Designing a minibinder for a Synechococcus acyltransferase

The starting design is a small helical protein that rests its first and third helices against an acyltransferase from Synechococcus sp. BS56D. All structures here are computer models, and every effect on binding is predicted from them rather than measured.

Target sequence: MLFLTFSESLHLSMLSKALSSLNTLRIRLFSKVTVSYLRLLGADVCWTTLFYGPVSIIGDPANLSIGSHTKINHNVLINCTDLVSIGSYVTISSGVTLHTSTYQTFRVHVSAPIRIQSHVWIASSAVILPGVSIGTHSIVGALSLVTSSTPPNTVSFGSPARTIREIDSSWFNL

Starting binder: QEITSFQFQKGFLKQSLKEFIEDDGDEEAEELLKIVEAAEGEDNNELFDNPMDFVHAKVLEKMQ

Computed backbone of the complex, before any changes:
């Protein structure tokens, strides 16, 4: 039977905390580099926006704005052919795609802005189509195809997405 | 004071699961609630599997 002495246990705990802190620093540095790069390209991205991984930008980064404390996960695609406005305290989960342009017919393509209001949660691999606005304090379920704007304080899910319930602010101890 | 994205997500999942437990006696919801209650907002680990995303998918499945 093997167990650690108090001194050895304390050293292992300190090492574990040091490694976790280093990993946190690595993620935050990656994010700051990403924010700096996007701002250099003309995007209006708040310094407190956190990028957890690479993001694909199509179109003009100058059309992109992202508010404070918003989190963008990896493998997100943002088509900025038209304006993309993302508010504060938003979570864009991995694999989400925002499309401001598409073809309406064989020879006609359409572009329209996307607006993601503050306090929105867009879950993994959801697809947002041109011209969609997502109201504040709303959730878009994973793998949803959002073809029409959603009201605030709603959960929308499906392909095509439909409002499936309302959200009550009292649930959050406000 | 503004709620964080984590507080918003956790609050929604907790409320939804409690409703399934109370209304339907859903045993899976009881186990999922334990996962949500234990979750912490660790920024350094969000690059990998997130148990909140798993619970989110299950909750939405139950709402259909």
């Amino acid at each position: 039977m093997l167990f650690l002495t108090f001194s050895e246990s304390l050293h292992l705990s300190m090492l574990s905390k040091a490694l976790s802190s280093l990993n946190t620093l690595r993620i935050r540095l990656f994010s700051k580099v990403t924010v700096s790069y996007l701002r250099l390209l003309g995007a209006d991205v708040c310094w407190t926006t956190l990028f957890y991984g690479p993001v694909s930008i199509i179109g003009d980064p100058a059309n992109l704005s992202i508010g404070s404390h918003t989190k963008i996960n990896h493998n997100v695609l943002i088509n900025c052919t038209d304006l993309v406005s993302i508010g504060s305290y938003v979570t864009i989960s991995s694999g989400v795609t925002l499309h401001t342009s598409t073809y309406q017919t064989f020879r006609v393509h359409v572009s329209a802005p996307i607006r993601i209001q503050s306090h929105v949660w867009i879950a993994s691999s959801a697809v947002i189509l041109p011209g969609v606005s997502i109201g504040t304090h709303s959730i878009v379920g994973a793998l949803s195809l959002v073809t029409s704007s959603t009201p605030p304080n709603t959960v929308s899910f499906g392909s095509p997405a439909r409002t499936i319930r309302e959200i009550d602010s009292s649930w959050f101890n406000l | 004071q503004e709620i964080t994205s984590f507080q918003f997500q956790k609050g929604f999942l907790k409320q939804s699961l409690k409703e399934f437990i109370e209304d339907d006696g859903d045993e899976e919801a009881e186990e999922l609630l334990k996962i949500v209650e234990a979750a912490e907002g660790e920024d350094n680990n969000e690059l990998f599997d997130n148990p909140m995303d798993f619970v989110h998918a299950k909750v939405l499945e139950k709402m259909q």

From the binder's first helix, Phe8 and Phe12 meet the target's Ile139, Gln9 hydrogen-bonds to its Thr91, and Glu19 pairs with its Arg165. The third helix runs past the target's Tyr52, Trp121 and Phe157. Each candidate mutates the binder and is compared with the baseline, the best design so far.

1. Problem: What follows from asparagine in place of Ser5, aspartate in place of Asn45 and threonine in place of Asp53? Solution: The candidate is predicted to bind far better and becomes the baseline. Asn5 keeps serine's hydrogen bonds and adds one to the backbone of the target's Val90. Asp45 replaces a glancing contact with a hydrogen bond to the target's Tyr52 and a salt bridge to its Lys71, while position 53 stays peripheral. The binder also shifts, and no single mutation can take the credit.

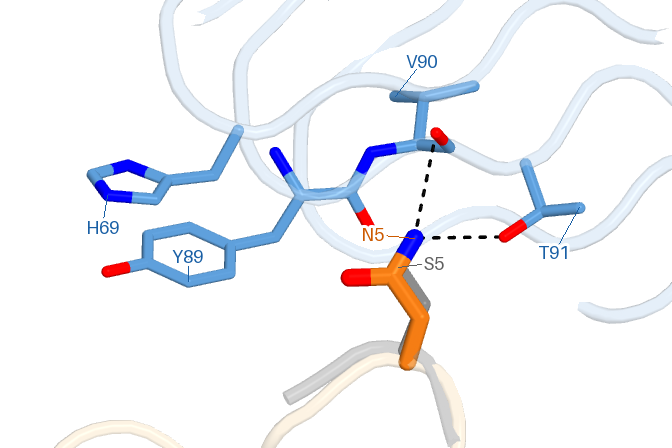
Asparagine in place of Ser5 near the target's Tyr89, Val90 and Thr91, with the old side chain gray, the new one orange and target residues blue. The close-ups each come from a single predicted structure, whose polar contacts are dashed; a bond that most other predictions lack is treated as absent in the text.

2. Problem: How does methionine in place of Leu60, in the third helix, fare? Solution: The modelled interface deteriorates. Leucine only grazes the target's Gly158, whereas methionine reaches its Gly141, Val155 and Phe157. However, the binder moves and its Phe8 and Phe12 lose some packing, which may outweigh the gain.

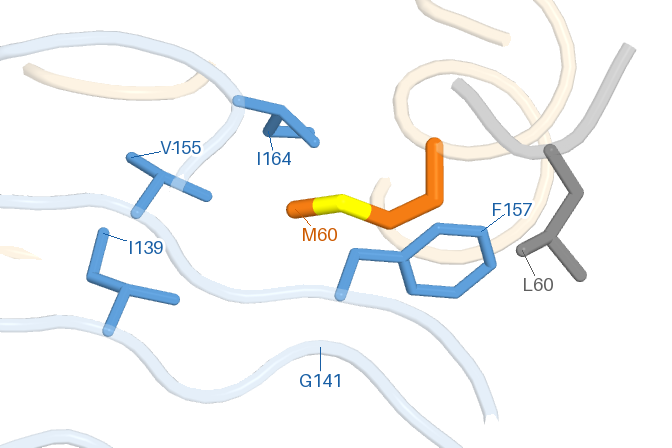
Methionine in place of Leu60 near the target's Val155 and Phe157, with the old binder superimposed on the new pose.

3. Problem: What about serine in place of His56, in the same helix? Solution: Binding is far more likely, by the model, and Ser56 is carried forward. Serine keeps histidine's hydrogen bond to the backbone of the target's Ala142 and its contact with Phe157, giving up Leu143. A small hydrogen-bond donor probably fits here more easily than a ring.

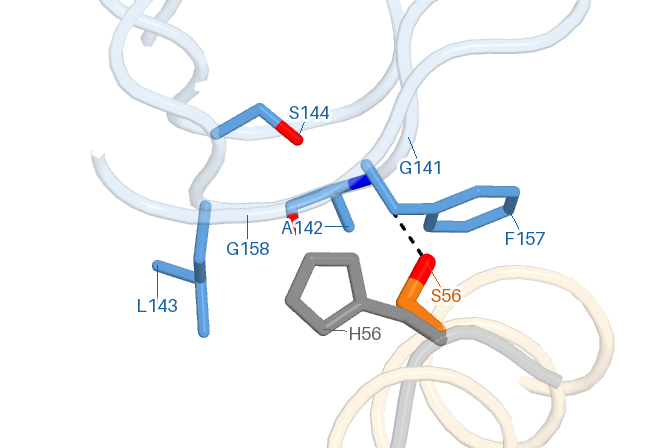
Serine in place of His56 beside the target's Ala142, Leu143 and Phe157.

4. Problem: What does lysine in place of Gln15, in the first helix, do? Solution: Predicted binding is about the same, so the baseline stays. Both side chains lie against the target's Trp171, suggesting that either aliphatic stem can serve.

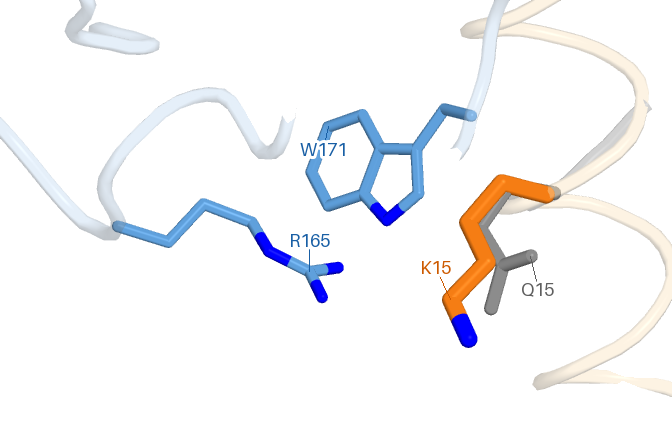
Lysine in place of Gln15 near the target's Arg165 and Trp171.

5. Problem: What comes of phenylalanine in place of Gln9, alanine in place of Gly11 and serine in place of Leu60? Solution: This candidate is predicted to bind far worse. Phe9 still touches the target's Trp121 but cannot hydrogen-bond to its Thr91, and Ser60 loses the target's Phe157. Ala11 gains packing on the target's Phe172, apparently too little to compensate.

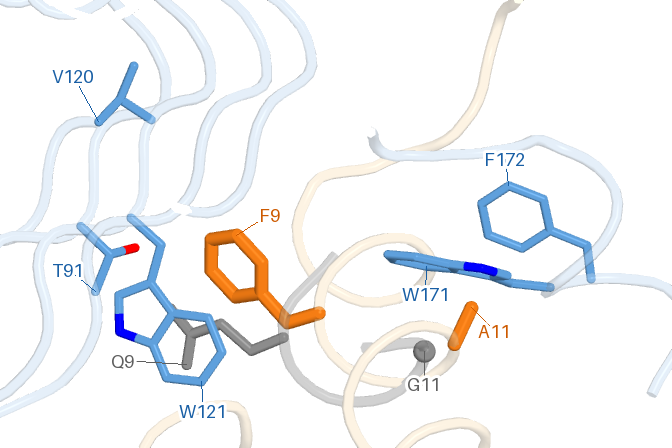
Phenylalanine in place of Gln9 and alanine in place of Gly11, with the target's Thr91, Trp121 and Phe172.

6. Problem: How does isoleucine in place of Glu19, in the first helix, fare? Solution: The modelled interface deteriorates sharply, and no reliable placement emerges. Glutamate forms a salt bridge with the target's Arg165, which an uncharged side chain cannot supply.

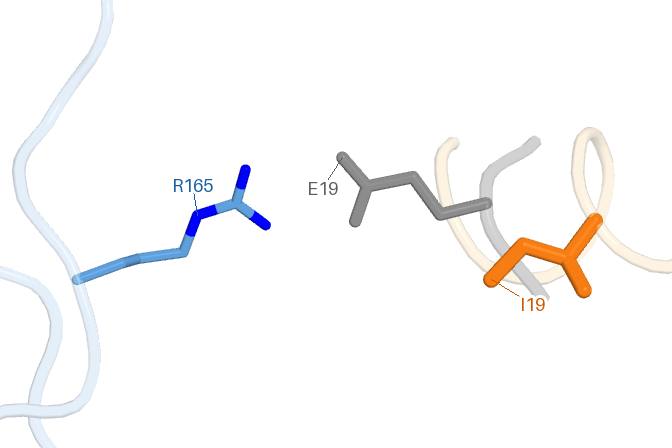
Isoleucine in place of Glu19 beside the target's Arg165, overlaid on the earlier pose.

7. Problem: And glutamate in place of Gln9? Solution: By the model, binding is far less likely, with no dependable pose. Glutamine hydrogen-bonds to the target's Thr91 and rests on its Trp121. Glutamate has a similar shape, so its charge or the missing amide donor is the probable cause.

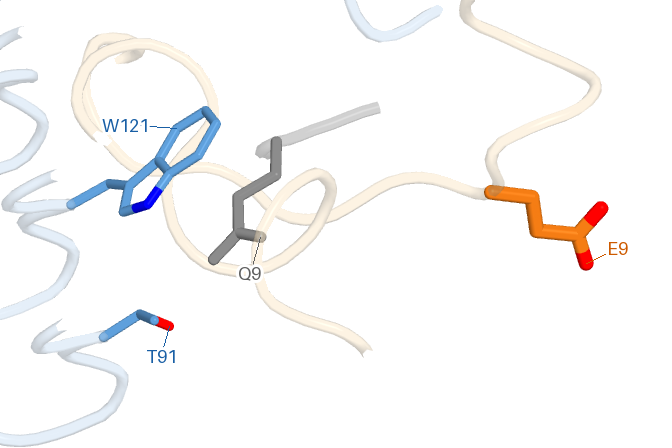
Glutamate in place of Gln9 near the target's Thr91 and Trp121, overlaid on the earlier pose.

8. Problem: What happens with tyrosine in place of Met52, leucine in place of Thr53 and asparagine in place of Leu60? Solution: Predicted binding is far worse, and the binder's position becomes uncertain. Met52 nestles among the target's Trp121, Ala123, Gly141 and Phe157, where a rigid ring may not fit. Thr53 is marginal, but Leu60 also packs against Phe157, so the cause is unresolved.

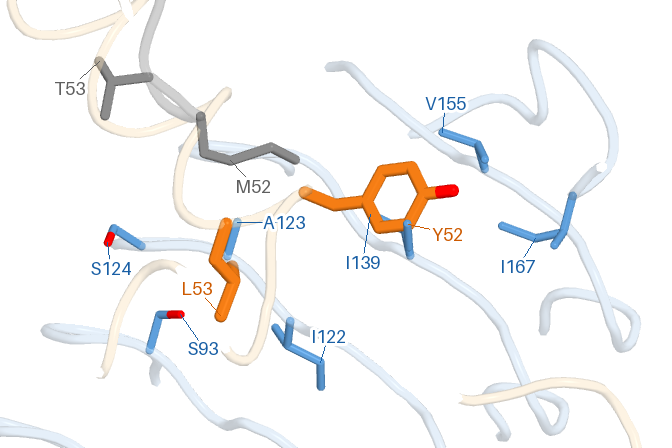
Tyrosine in place of Met52 and leucine in place of Thr53 near the target's Ala123, Ser124 and Ile139, overlaid on the earlier pose.

9. Problem: How about tyrosine in place of Asn5, phenylalanine in place of Gln9 and isoleucine in place of Phe12? Solution: The candidate is far less likely to bind, by the model, which cannot place it securely. The amides that hydrogen-bond around the target's Thr91 are gone, as is the ring spanning its Ile139, Val155, Phe157 and Trp171. Any of these losses could matter.

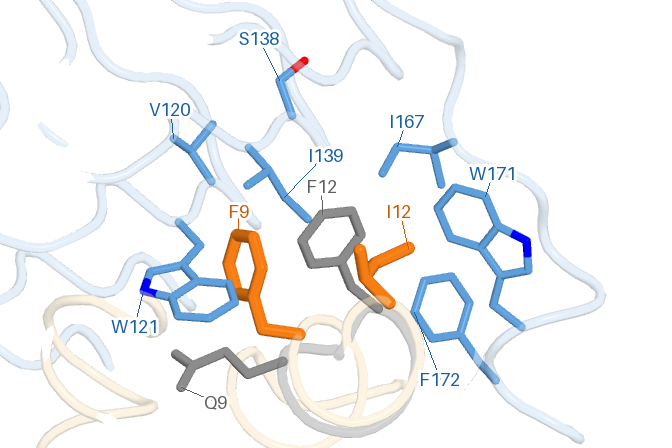
Isoleucine in place of Phe12 and phenylalanine in place of Gln9 near the target's Trp121, Ile139 and Trp171, overlaid on the earlier pose.

10. Problem: What follows from aspartate in place of Glu2, glutamate in place of Gln15 and leucine in place of Val59? Solution: The modelled interface deteriorates greatly, leaving no trustworthy pose. Aspartate may fall short of Glu2's partner, the target's His119. Glu15 brings negative charge toward the target's Trp171, and Leu59 could crowd its Phe157 and Ile164. These effects cannot be separated.

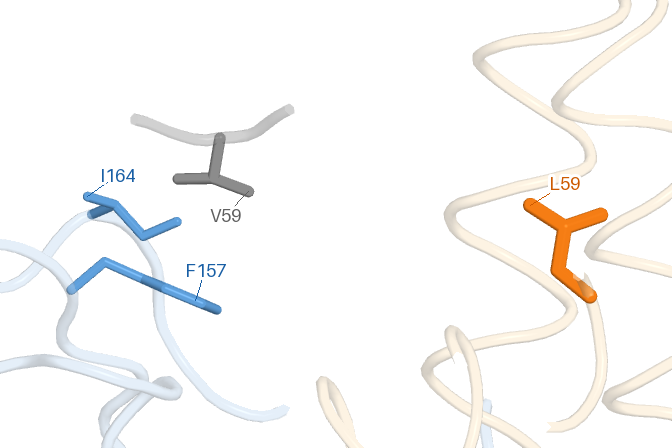
Leucine in place of Val59 beside the target's Phe157 and Ile164, overlaid on the earlier pose.

11. Problem: What does alanine in place of Ser56 do? Solution: It is predicted to bind far worse. The hydrogen bond to the target's Ala142 disappears, and the binder shifts so that Ala56 meets the target's Trp121. Small size alone seems insufficient, since both histidine and serine supply that bond.

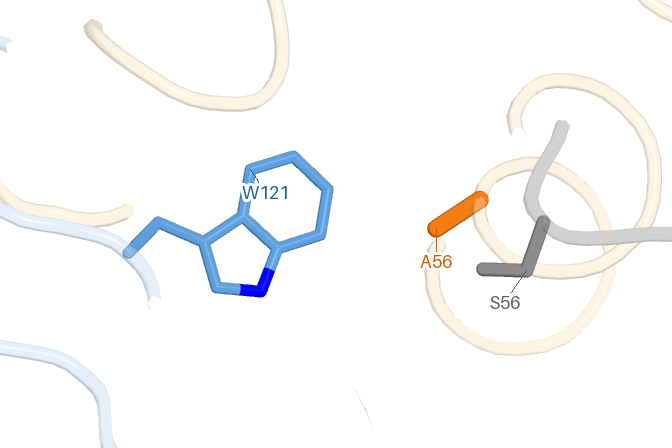
Alanine in place of Ser56 beside the target's Trp121, with the old binder superimposed on the new pose.

12. Problem: How does serine in place of Phe8 fare? Solution: Binding becomes far less likely, by the model, and no pose is convincing. Phe8 fills a largely hydrophobic site that includes the target's Trp121, Ile139, Ile167 and Phe172. Serine would leave much of it empty.

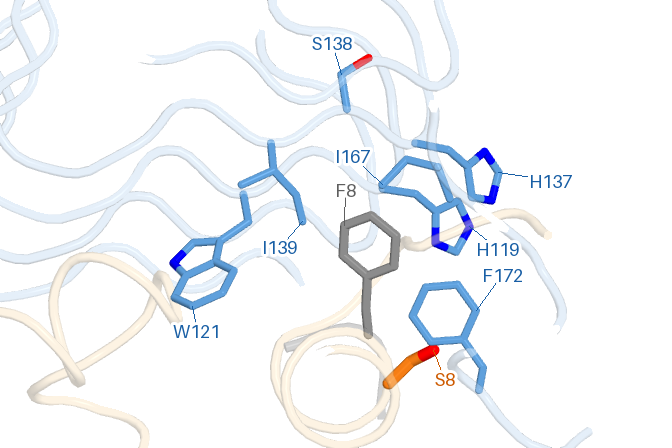
Serine in place of Phe8 among the target's Trp121, Ile139, Ile167 and Phe172, overlaid on the earlier pose.

13. Problem: What about glutamine in place of Leu60? Solution: The modelled interface deteriorates severely, with no assured placement. Leucine packs against the target's Phe157, which a polar amide probably suits less well. Methionine's earlier showing suggests that shape matters too.

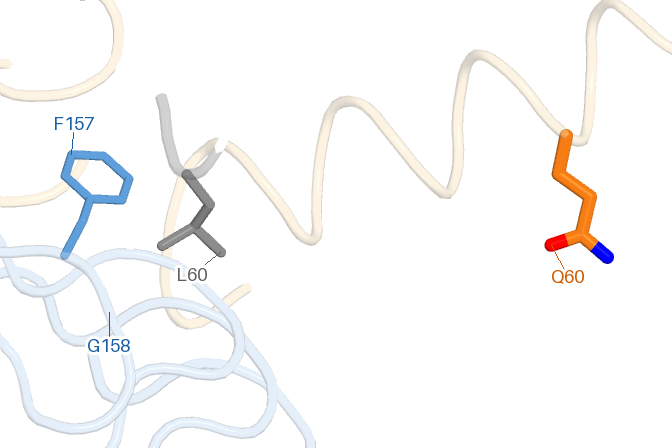
Glutamine in place of Leu60 near the target's Phe157 and Gly158, overlaid on the earlier pose.

14. Problem: What comes of valine in place of Gln15, tyrosine in place of Glu46 and glutamine in place of Met63? Solution: The candidate is predicted to bind far worse. Val15 loses the target's Trp171, and Tyr46 finds no lasting partner. Gln63 merely brushes the target's Ile164, whereas methionine packs against it, Phe157 and Arg162. The pose also moves, and the blame may be shared.

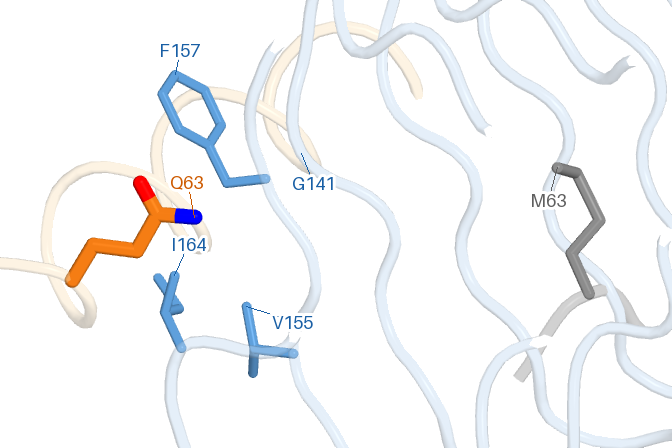
Glutamine in place of Met63 near the target's Phe157 and Ile164, with the old binder superimposed on the new pose.

15. Problem: What happens with aspartate in place of Glu2, leucine in place of Asn5 and phenylalanine in place of Asp49? Solution: By the model, binding is far less likely. Asp2 loses the target's Tyr89 and His119, Leu5 touches its Thr91 without asparagine's hydrogen bonds, and Phe49 makes no stable contact. The lost bonds near the binder's N-terminus are a plausible cause.

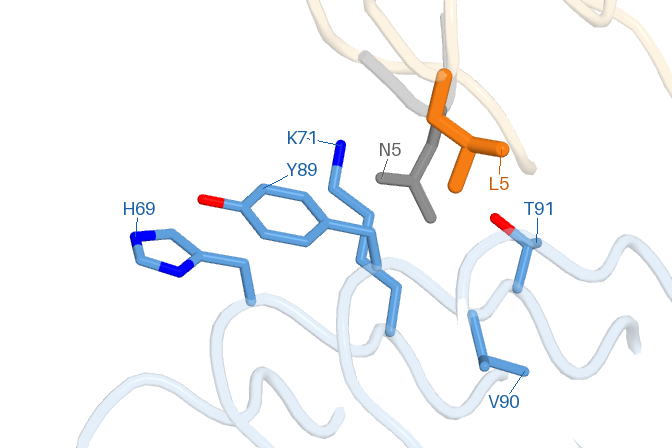
Leucine in place of Asn5 near the target's Tyr89, Val90 and Thr91.

16. Problem: How does threonine in place of Glu46, in the third helix, fare? Solution: The modelled interface deteriorates greatly. Glutamate only skims the target's Tyr52, Asn73 and His74. Threonine meets its Thr24 in a shifted pose that costs the binder's Phe8 and Phe12 some packing. The local contacts do not explain the shift.

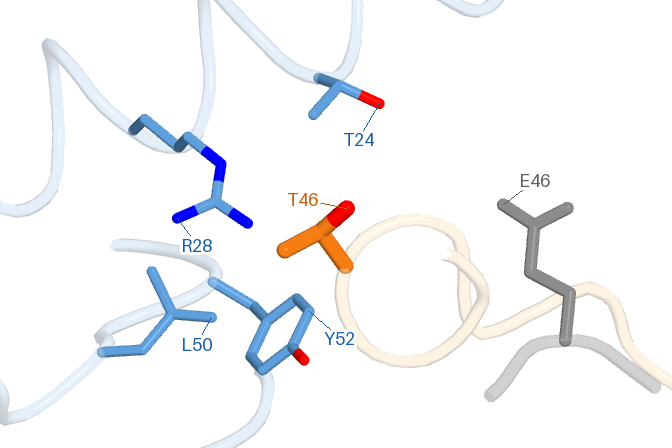
Threonine in place of Glu46 near the target's Thr24 and Tyr52, with the old binder superimposed on the new pose.

17. Problem: What does isoleucine in place of Pro51, also in the third helix, do? Solution: This candidate is predicted to bind better and becomes the baseline. Neither side chain has a persistent target contact, but the binder's Asp49 gains hydrogen bonds to the target's Asn73 and Ser93. Removing proline may let the nearby backbone settle differently.

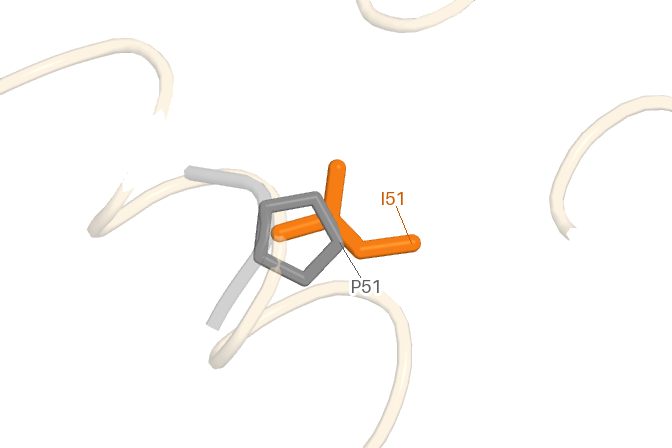
Isoleucine in place of Pro51, with no target residue close enough to draw.

18. Problem: And tyrosine in place of Glu42, in the loop before that helix? Solution: The modelled interface is essentially unchanged, and the baseline stays. Glutamate only grazes the target's Lys71 and tyrosine holds no contact, so this side chain seems to contribute little.

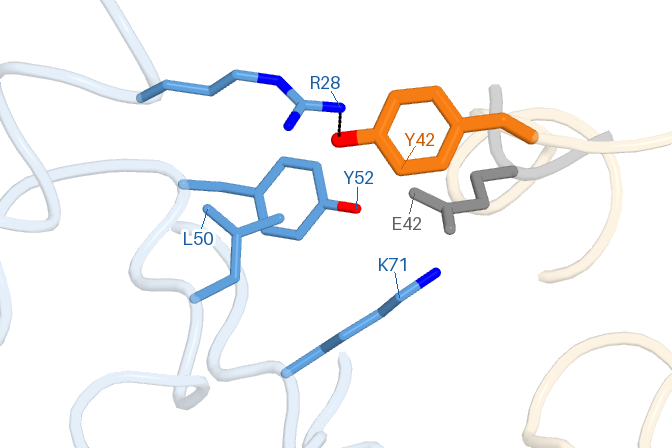
Tyrosine in place of Glu42 near the target's Tyr52 and Lys71.

19. Problem: What follows from leucine in place of Phe8, lysine in place of Gln15 and glutamine in place of Met63? Solution: Predicted binding is far worse. Leu8 stays in the hydrophobic site but loses the target's His137 and Ile167, while Gln63 gives up packing on its Arg162 and Ile164. Lys15 keeps the target's Trp171 and was neutral alone, so the other mutations are likelier causes.

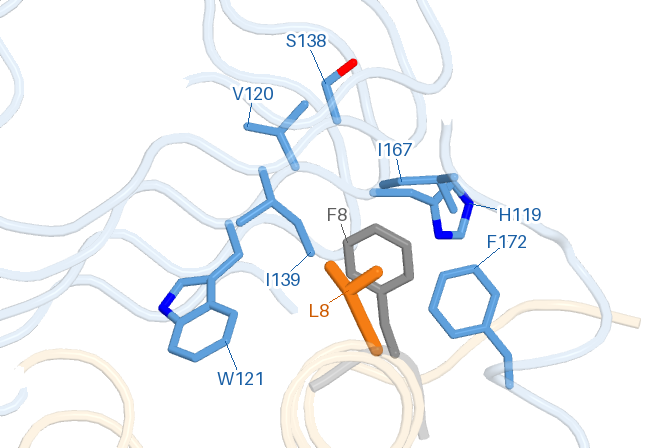
Leucine in place of Phe8 among the target's Trp121, Ile139, Ile167 and Phe172.

The best design is candidate 17, which carries Asn5, Asp45, Ile51, Thr53 and Ser56. It has a confidently modelled interface and is predicted to bind far better than the start.

Final binder: QEITNFQFQKGFLKQSLKEFIEDDGDEEAEELLKIVEAAEGEDNDELFDNIMTFVSAKVLEKMQ

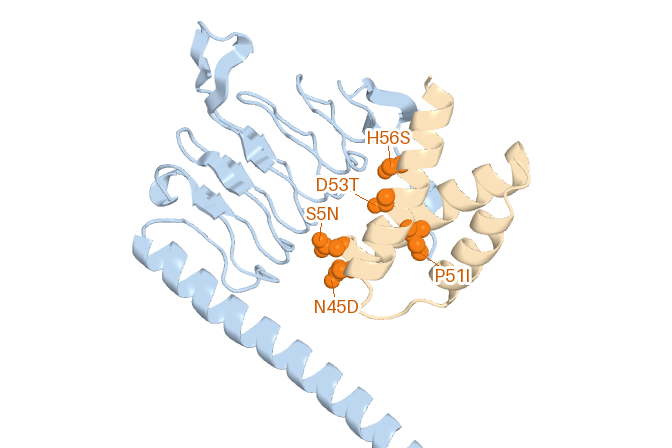
The final complex, with the target pale blue, the binder pale orange and side chains that differ from the start as orange spheres.

For this target, the predictions favor hydrophobic packing bordered by well-placed polar groups. The binder's Phe8 and Phe12 cover the surface around the target's Ile139, while its Met52, Val59, Leu60 and Met63 gather around the target's Phe157. Several of these were changed only in combination, so their individual roles are less certain.

Among polar residues, the predictions favor a neutral amide at binder position 9 for the target's Thr91, an acid at 19 for its Arg165, and a small hydroxyl at 56 for its Ala142 backbone. The binder's Glu2, Asn5, Asp45 and Asp49 add further hydrogen bonds. Position 15 accepts glutamine or lysine, and isoleucine is preferred to proline at 51. The changes to avoid are a small polar residue at 8, an acid at 9, loss of the charge at 19 or the hydrogen bond at 56, threonine at 46, and methionine or glutamine at 60.